# Mutating a nanobody against an ArsR family regulator

Target, an ArsR family protein from Thiotrichales: MSSITNFLKVISDKNRLIILYVLNKNTLCVCDIQKLISLTQGALSIQLKNLVTTGLLESFKQGKWVFYKLDKNIPKYQLNILNELFKQVDKDEEVQQIISRLEISEICKI

Starting nanobody: QVQLVESGGGLVQPGRSLRLSCAASGYTLSGYYNAWYRQAPGKQRELVASIGPLDSIDYADSVKGRFTISRDNGKNTVYLQMNSLKPEDTAVYYCNVNAYKYWGQGTQVTVSS

The predicted pose of the binder on its target:
């Protein structure tokens, strides 16, 4: 039960859910994620560390950039729940406005 | 430089099939989001099918059971097999990679008697 409730607590946060939704469709560096979320770099680092520690994100280095993506080892039931949530997030107009900033911004290249 | 080149569109009769291809250069498709979107005249662009970075496949309800998305990693190409085509499938179909960033120029699909 503790792993299930911890997962639910992690994804109930608005910023963390938006980060997960975006990374389901993108692999991004910290600077691009920061363009989407109204957080200081320090606060964003805490959110990303939480997501990595929980096993939802992984990071890798390419050149001088650190990139984040969904962790390949996310348990199947968690990925299924996330995918259902992402269908609802996709319909949210505030989220779509946030996403449009990616379409017009420069993104770190892999 | 990333290029996405769609092909396979055309005019077909209802009930027929088409296969769209999207060949990518300058970017590896495997491990990233790949999708087909479509836009009919006067409508907003809508998701048709996608393969997520963890290979989860999703379809719009209107195409489930008729369309199949697939990817050939050796050819760095994503496909959309469209069976049992209907007039409401008429649209420009766009290939998308790493959502909101790389788009092809589109290929027209017209389904008409």
């Amino acid at each position: 039960m503790s792993s299930i409730t911890n997962f639910l607590k992690v994804i109930s946060d608005k910023n963390r859910l938006i980060i997960l939704y975006v990374l389901n469709k993108n692999t991004l560096c910290v600077c691009d994620i920061q363009k989407l979320i109204s957080l200081t770099q320090g606060a964003l680092s805490i959110q990303l560390k939480n997501l990595v520690t929980t096993g939802l994100l992984e990071s890798f280095k390419q050149g001088k950039w650190v990139f984040y993506k969904l962790d390949k080892n996310i348990p199947k039931y968690q990925l299924n729940i996330l995918n259902e949530l992402f269908k609802q997030v996709d319909k949210d107009e505030e989220v779509q406005q946030i996403i449009s900033r990616l379409e017009i911004s420069e993104i770190c290249k892999i | 430089q990333v290029q996405l080149v769609e092909s396979g569109g055309g005019l077909v009769q209802p009930g027929r099939s088409l296969r769209l291809s999207c060949a990518a250069s300058g970017y590896t498709l495997s491990g990233y989001y790949n999708a087909w979107y479509r836009q009919a005249p006067g409508k907003q662009r809508e998701l048709v099918a996608s393969i997520g970075p963890l290979d989860s496949i999703d379809y719009a309800d209107s195409v489930k059971g008729r369309f199949t998305i697939s990817r050939d990693n050796g050819k760095n190409t994503v496909y959309l097999q469209m069976n049992s085509l209907k007039p409401e499938d008429t649209a420009v179909y766009y290939c998308n990679v790493n959502a909101y960033k790389y788009w092809g120029q589109g290929t027209q699909v017209t389904v008409s008697s």

The site centered on target Asn24 to Thr27, where a helix runs into a loop, with Lys69, Leu70 and the later helices nearby. Initially, binder Tyr32, Tyr33, Pro53 and Asn98 touched the central stretch, while Ala99 hydrogen-bonded to it. Numbering is sequential along each chain, not Kabat or IMGT.

All structures and binding effects here were computed, not measured. Each variant was built on and compared with the best design so far, the reference, and discarded unless it improved on it.

## 1. Y32P+D58G+N98D

This variant was predicted to reduce affinity sharply. No reliable pose emerged. Binder Tyr32 and Asn98 had rested on target Thr27 and Asn26, so two central contacts were altered at once, along with the peripheral Asp58.

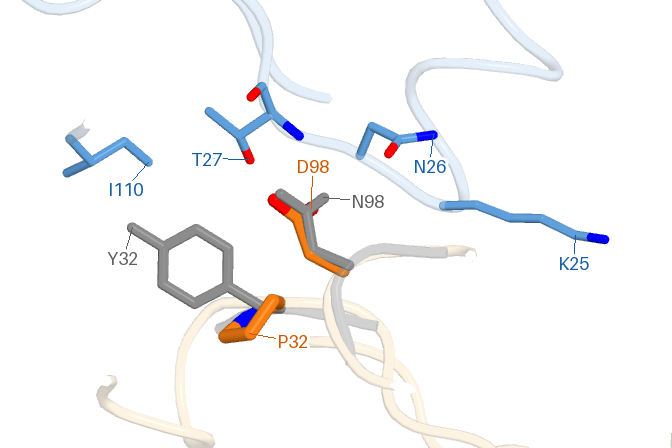
N98D and Y32P overlaid on the reference pose near target Asn26 and Thr27, with old side chains gray, new ones orange and target residues blue. Only one of the repeated predictions is pictured each time, with dashes for its possible hydrogen bonds; the text counts only contacts that most of the models share.

## 2. G31P+Y100F+Y102E

In the model, this variant bound far less tightly. Its placement was uncertain. Binder Tyr100 had touched target Ile99, while Gly31 and Tyr102 contributed little contact. Proline may have strained CDR1, though no mutation was isolated.

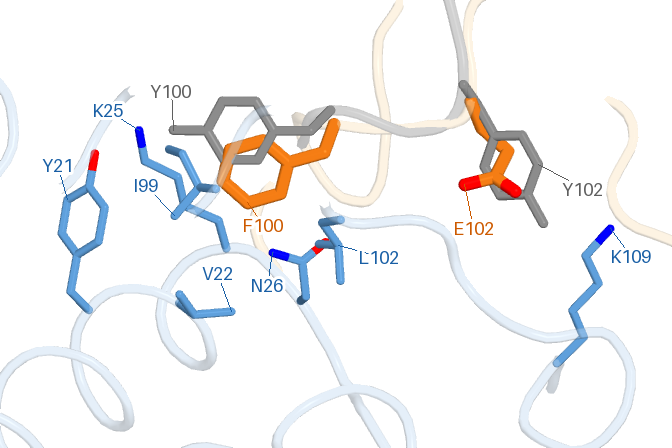
Y100F and Y102E near target Lys25, Ile99 and Leu102.

## 3. P53A+A99L+K101R

When these mutations were modeled, the complex was stabilized. Binder Ala53, which has the backbone NH that proline lacks, gained a backbone hydrogen bond with target Asn24. Leu99 kept alanine's contacts with target Lys25. Binder Arg101 and Arg45 formed salt bridges with target Glu106 and Glu103, respectively. The credit could not be divided, and all three mutations entered the reference.

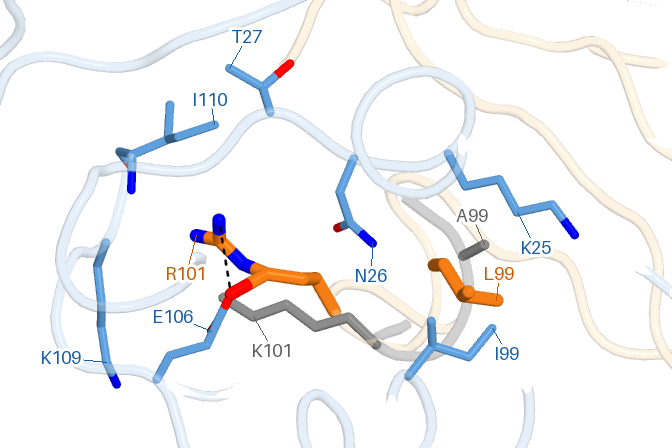
K101R and A99L near target Lys25, Ile99 and Glu106.

## 4. Y32F+A53G+S56N

The prediction here was a large loss of affinity. No convincing complex formed. Binder Tyr32, beside target Thr27, lost its hydroxyl, and glycine may have loosened the backbone that met target Asn24. The part played by Asn56 was unresolved.

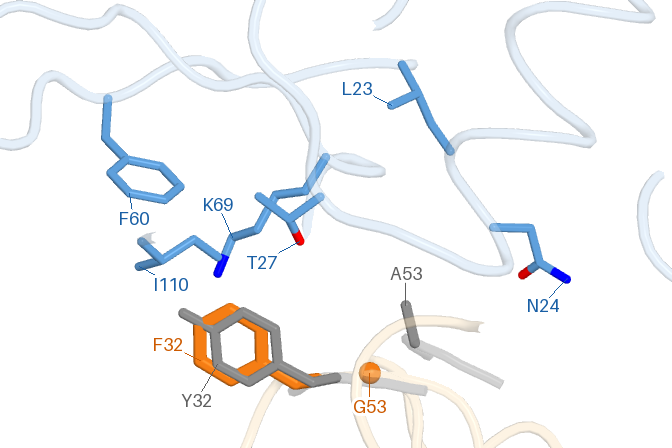
Y32F and A53G near target Asn24, Thr27 and Lys69.

## 5. L54I

Taken alone, L54I was expected to bind about as tightly as the reference. Binder Ile54 kept target Leu70 and Leu79, traded Asp71 and Lys72 for Asn83 and Phe86, and hydrogen-bonded to Asn24 through its backbone. Binder Arg45 lost its salt bridge, perhaps offsetting the gains.

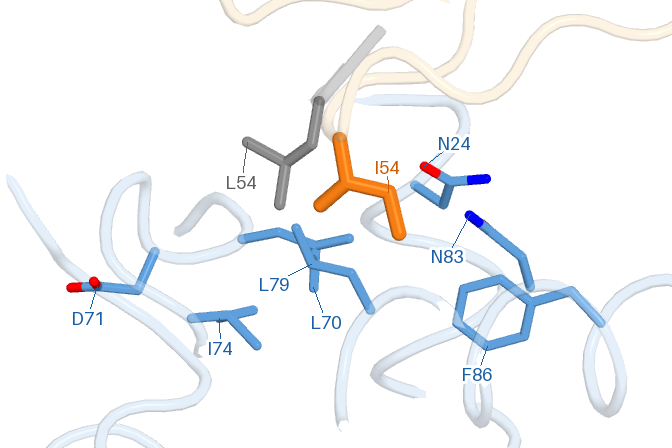
L54I among target Leu70, Leu79, Asn83 and Phe86.

## 6. Y33S+L54V+L99I

Modeling this trio strongly destabilized the complex. It found no dependable pose. Binder Tyr33 and Leu99 had both packed against target Lys25, and Leu54 against Leu70 and Leu79. Shrinking two of these side chains and reshaping the third plausibly removed too much packing.

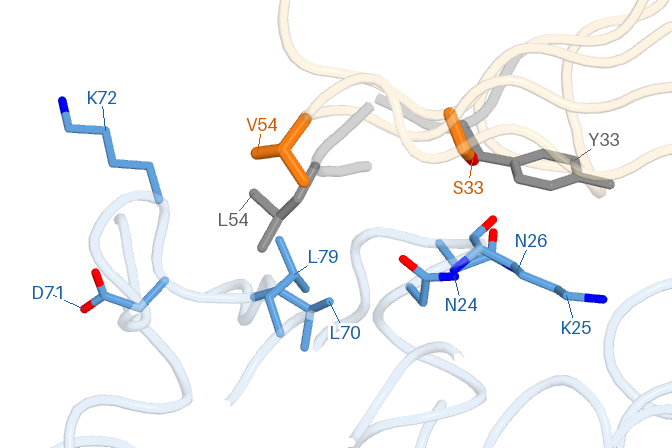
L54V and Y33S overlaid on the reference pose near target Lys25, Leu70 and Leu79.

## 7. L54I+Y100F

This pair was predicted to be roughly affinity-neutral. Binder Ile54 again met target Leu70 and Leu79. Where Tyr100 had packed on target Glu103, Phe100 also reached Ile99 and Leu102, so the hydroxyl appeared dispensable.

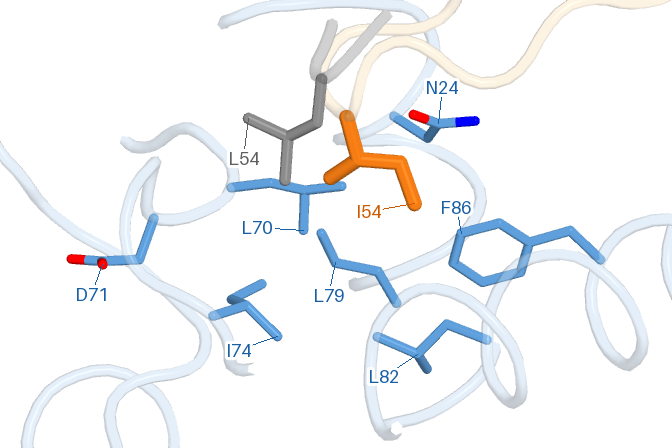
L54I near target Asn24, Leu70 and Leu79.

## 8. N98S

By itself, N98S gave about the same computed binding as the reference. Binder Asn98 and its replacement both only grazed target Lys25 and Asn26, suggesting that little depended on this side chain.

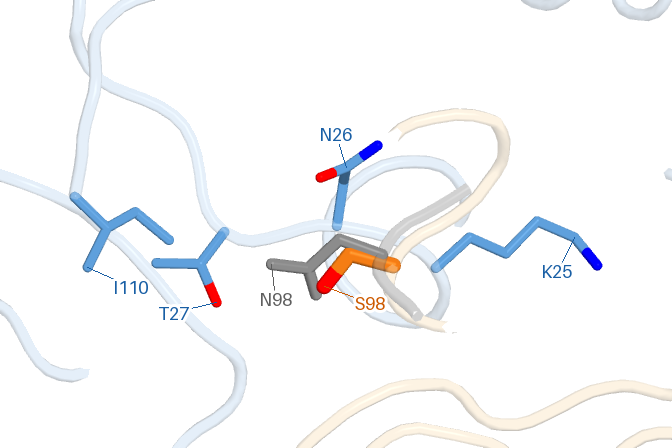
N98S beside target Lys25, Asn26 and Thr27.

## 9. L54G+L99G+Y102N

The modeled complex was greatly destabilized by these mutations. The nanobody could not be placed reliably. Glycine removed the binder side chains packing on target Leu70, Leu79 and Lys25, a likelier cause than replacing Tyr102, which only brushed target Ile110.

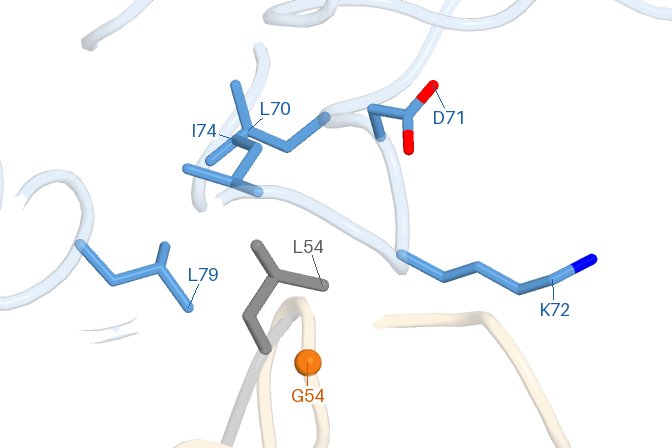
L54G near target Leu70, Lys72 and Leu79.

## 10. L54F+Y100I

Predicted affinity fell with this pair. The pose was uncertain. A rigid ring at binder position 54 may have fitted poorly between target Leu70 and Leu79, but losing the Tyr100 ring beside target Glu103 could also have mattered.

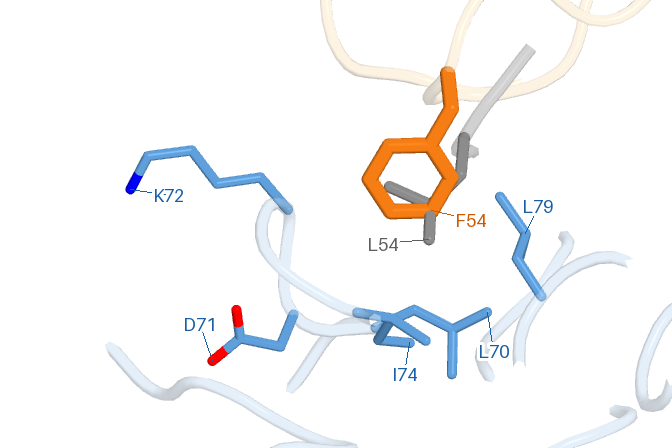
L54F near target Leu70, Ile74 and Leu79.

## 11. L99S

On its own, L99S was expected to bind far less tightly. No trustworthy pose remained. Binder Leu99 had packed against target Lys25 and paired with its backbone. Alanine had done the same in the starting design, so serine's polarity, and not just its size, was probably unwelcome beside lysine's hydrocarbon stem.

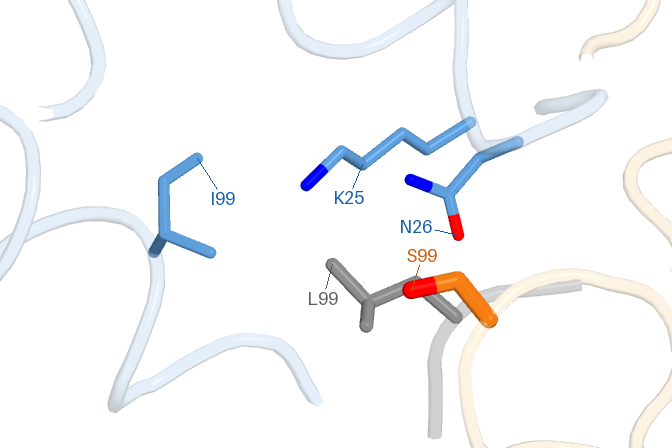
L99S near target Lys25, Asn26 and Ile99.

## 12. G31W+Y33E+Y100H

In the model, this combination severely destabilized the complex. Docking was unreliable. Binder Gly31, whose backbone had bonded to target Lys69, became bulky, and Tyr100 became more polar. Glu33 offered an opposite charge to target Lys25 but gave up tyrosine's flat packing surface.

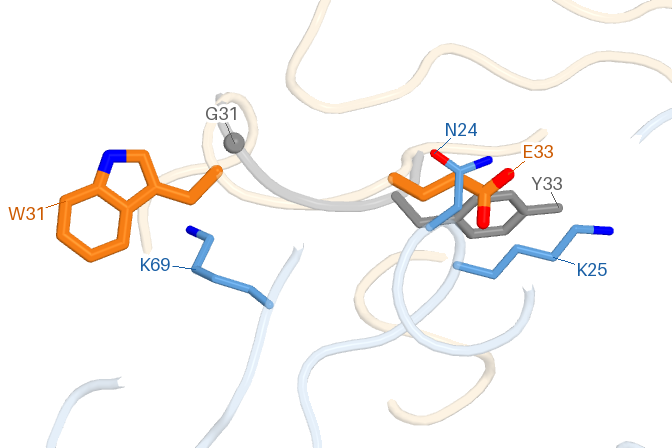
G31W and Y33E overlaid on the reference pose near target Asn24, Lys25 and Lys69.

## 13. S56P

S56P was predicted to be strongly affinity-reducing. It left no credible pose. Binder Ser56 had only skimmed target Asn24 and Asn83, so lost contacts hardly explained this. Proline may have distorted CDR2.

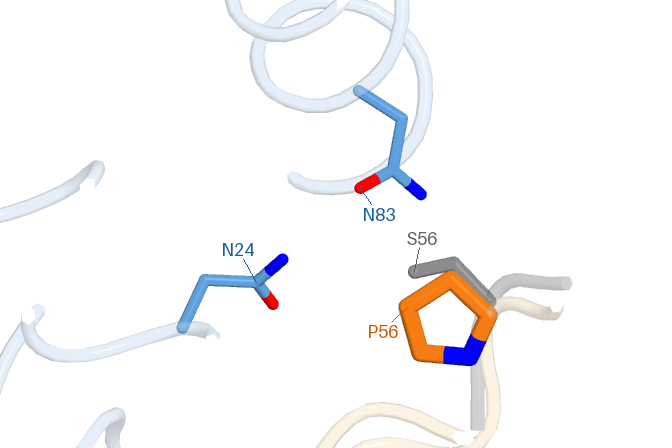
S56P beside target Asn24 and Asn83.

## 14. Y32D+L54I

This variant was expected to bind more tightly than the reference. Where binder Tyr32 had simply packed on target Thr27, Asp32 hydrogen-bonded to it and formed a salt bridge with Lys69. Binder Ile54 again reached target Asn83 and Phe86. Since L54I alone had been neutral, Asp32 probably supplied the gain, perhaps with its help. Both were carried forward.

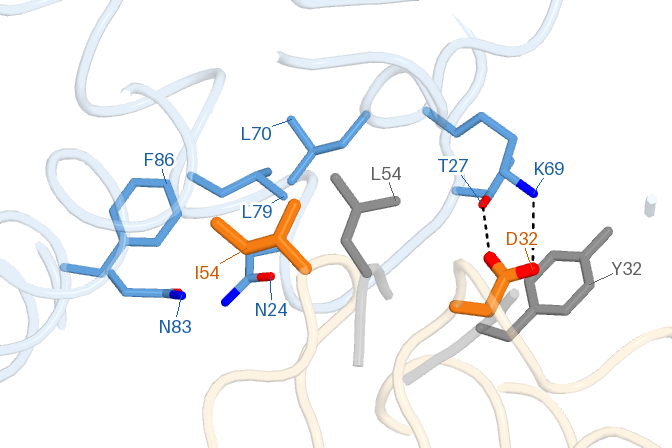
L54I and Y32D near target Thr27, Lys69, Leu79 and Phe86.

## 15. G31D+S56D+L99F

Once modeled, this trio left the complex much less stable. Contacts nevertheless spread: binder Asp31 touched target Lys72, Asp56 bonded to Asn24, and Phe99 extended to Ile99, Leu102 and Glu103. However, binder Asp32 lost its salt bridge with target Lys69, which may have outweighed those additions.

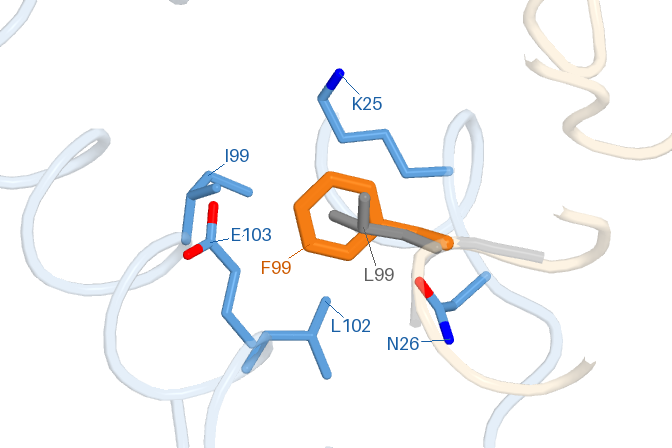
L99F among target Lys25, Ile99, Leu102 and Glu103.

## 16. S56P+Y100L

The computed effect was a steep drop in affinity. Binder Leu100 retained tyrosine's packing on target Leu102 and Glu103 and added Asn26. But binder Ala53 lost its hydrogen bonds to target Asn24, and Asp32 its bond to Thr27. Given variant 13, Pro56 was the likelier cause.

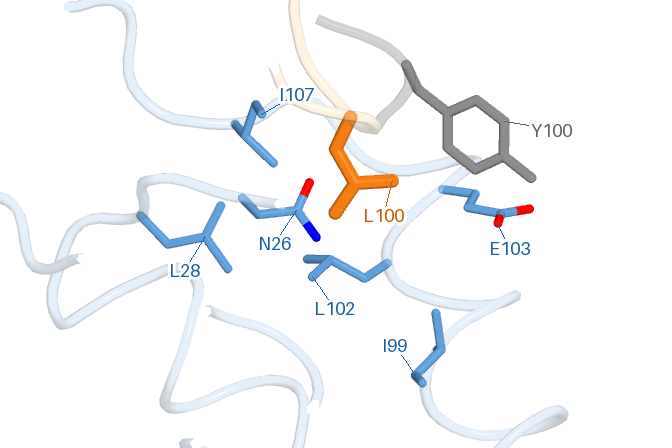
Y100L near target Asn26, Leu102 and Glu103.

## 17. L99T+Y100R

Together, these mutations were expected to weaken binding greatly. No clear pose was found. Binder Thr99 put a hydroxyl beside target Lys25, echoing L99S, while Arg100 replaced a ring lying against target Leu102 and Glu103. Either could have been responsible.

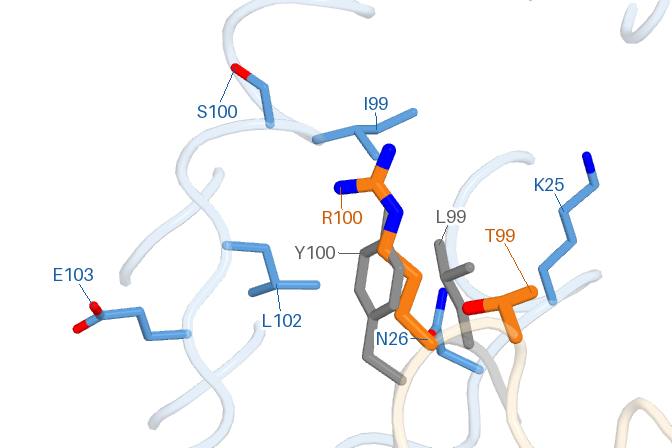
L99T and Y100R near target Lys25, Leu102 and Glu103.

## 18. S56N

When S56N was modeled, the complex was stabilized. Unlike serine, binder Asn56 hydrogen-bonded to target Asn24 and packed on Asn83, presumably through its longer reach. Binder Ile54 shifted from target Leu70 to Leu82, with Ala53 taking over Leu70. The mutation was kept. Its presence in variant 4 showed how a combination can hide a useful change.

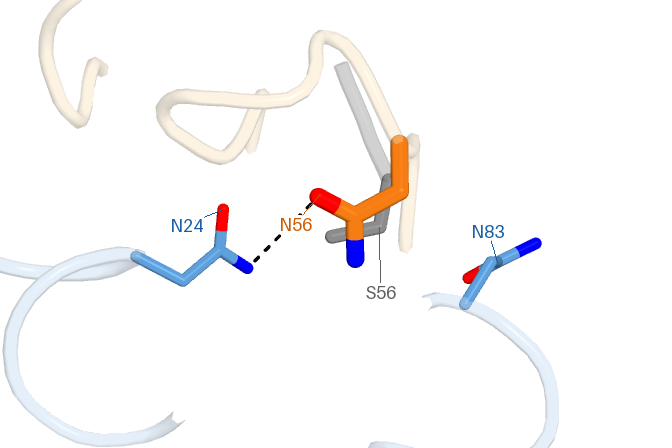
S56N beside target Asn24 and Asn83.

## What the predictions favored

The best design carried Y32D+P53A+L54I+S56N+A99L+K101R and was predicted to bind far better than the start, with a confidently modeled interface.

Final nanobody: QVQLVESGGGLVQPGRSLRLSCAASGYTLSGDYNAWYRQAPGKQRELVASIGAIDNIDYADSVKGRFTISRDNGKNTVYLQMNSLKPEDTAVYYCNVNLYRYWGQGTQVTVSS

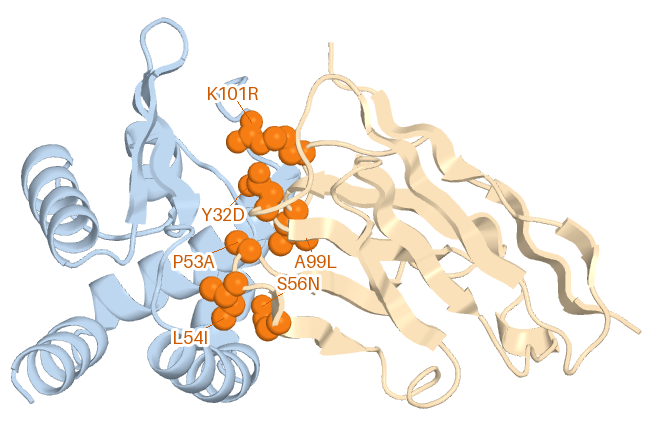
The final complex, with the target pale blue, the binder pale orange and the mutated side chains as orange spheres.

The predictions favored hydrogen bonding along target Asn24 to Thr27, supplied by the binder's backbone at positions 53, 54 and 99 and by Asp32 and Asn56. Asp32 also paired with target Lys69. Binder Arg101 ended up bonding to the backbone of target Thr27 and Cys108, so its earlier salt bridge did not appear essential.

Around this polar center, the models favored nonpolar packing. That meant leucine or isoleucine at binder position 54, facing target Leu79 and its neighbors, Tyr33 and Leu99 against target Lys25, and tyrosine or phenylalanine at binder position 100, against target Leu102 and Glu103.

The clearest things to avoid in the binder were proline at 56 and serine at 99. Replacing Gly31 or Tyr33, or shrinking residue 54, also accompanied predicted losses, though only in combinations. Extra contacts brought no predicted benefit in variants that lost the Asp32 salt bridge or the Ala53 hydrogen bonds.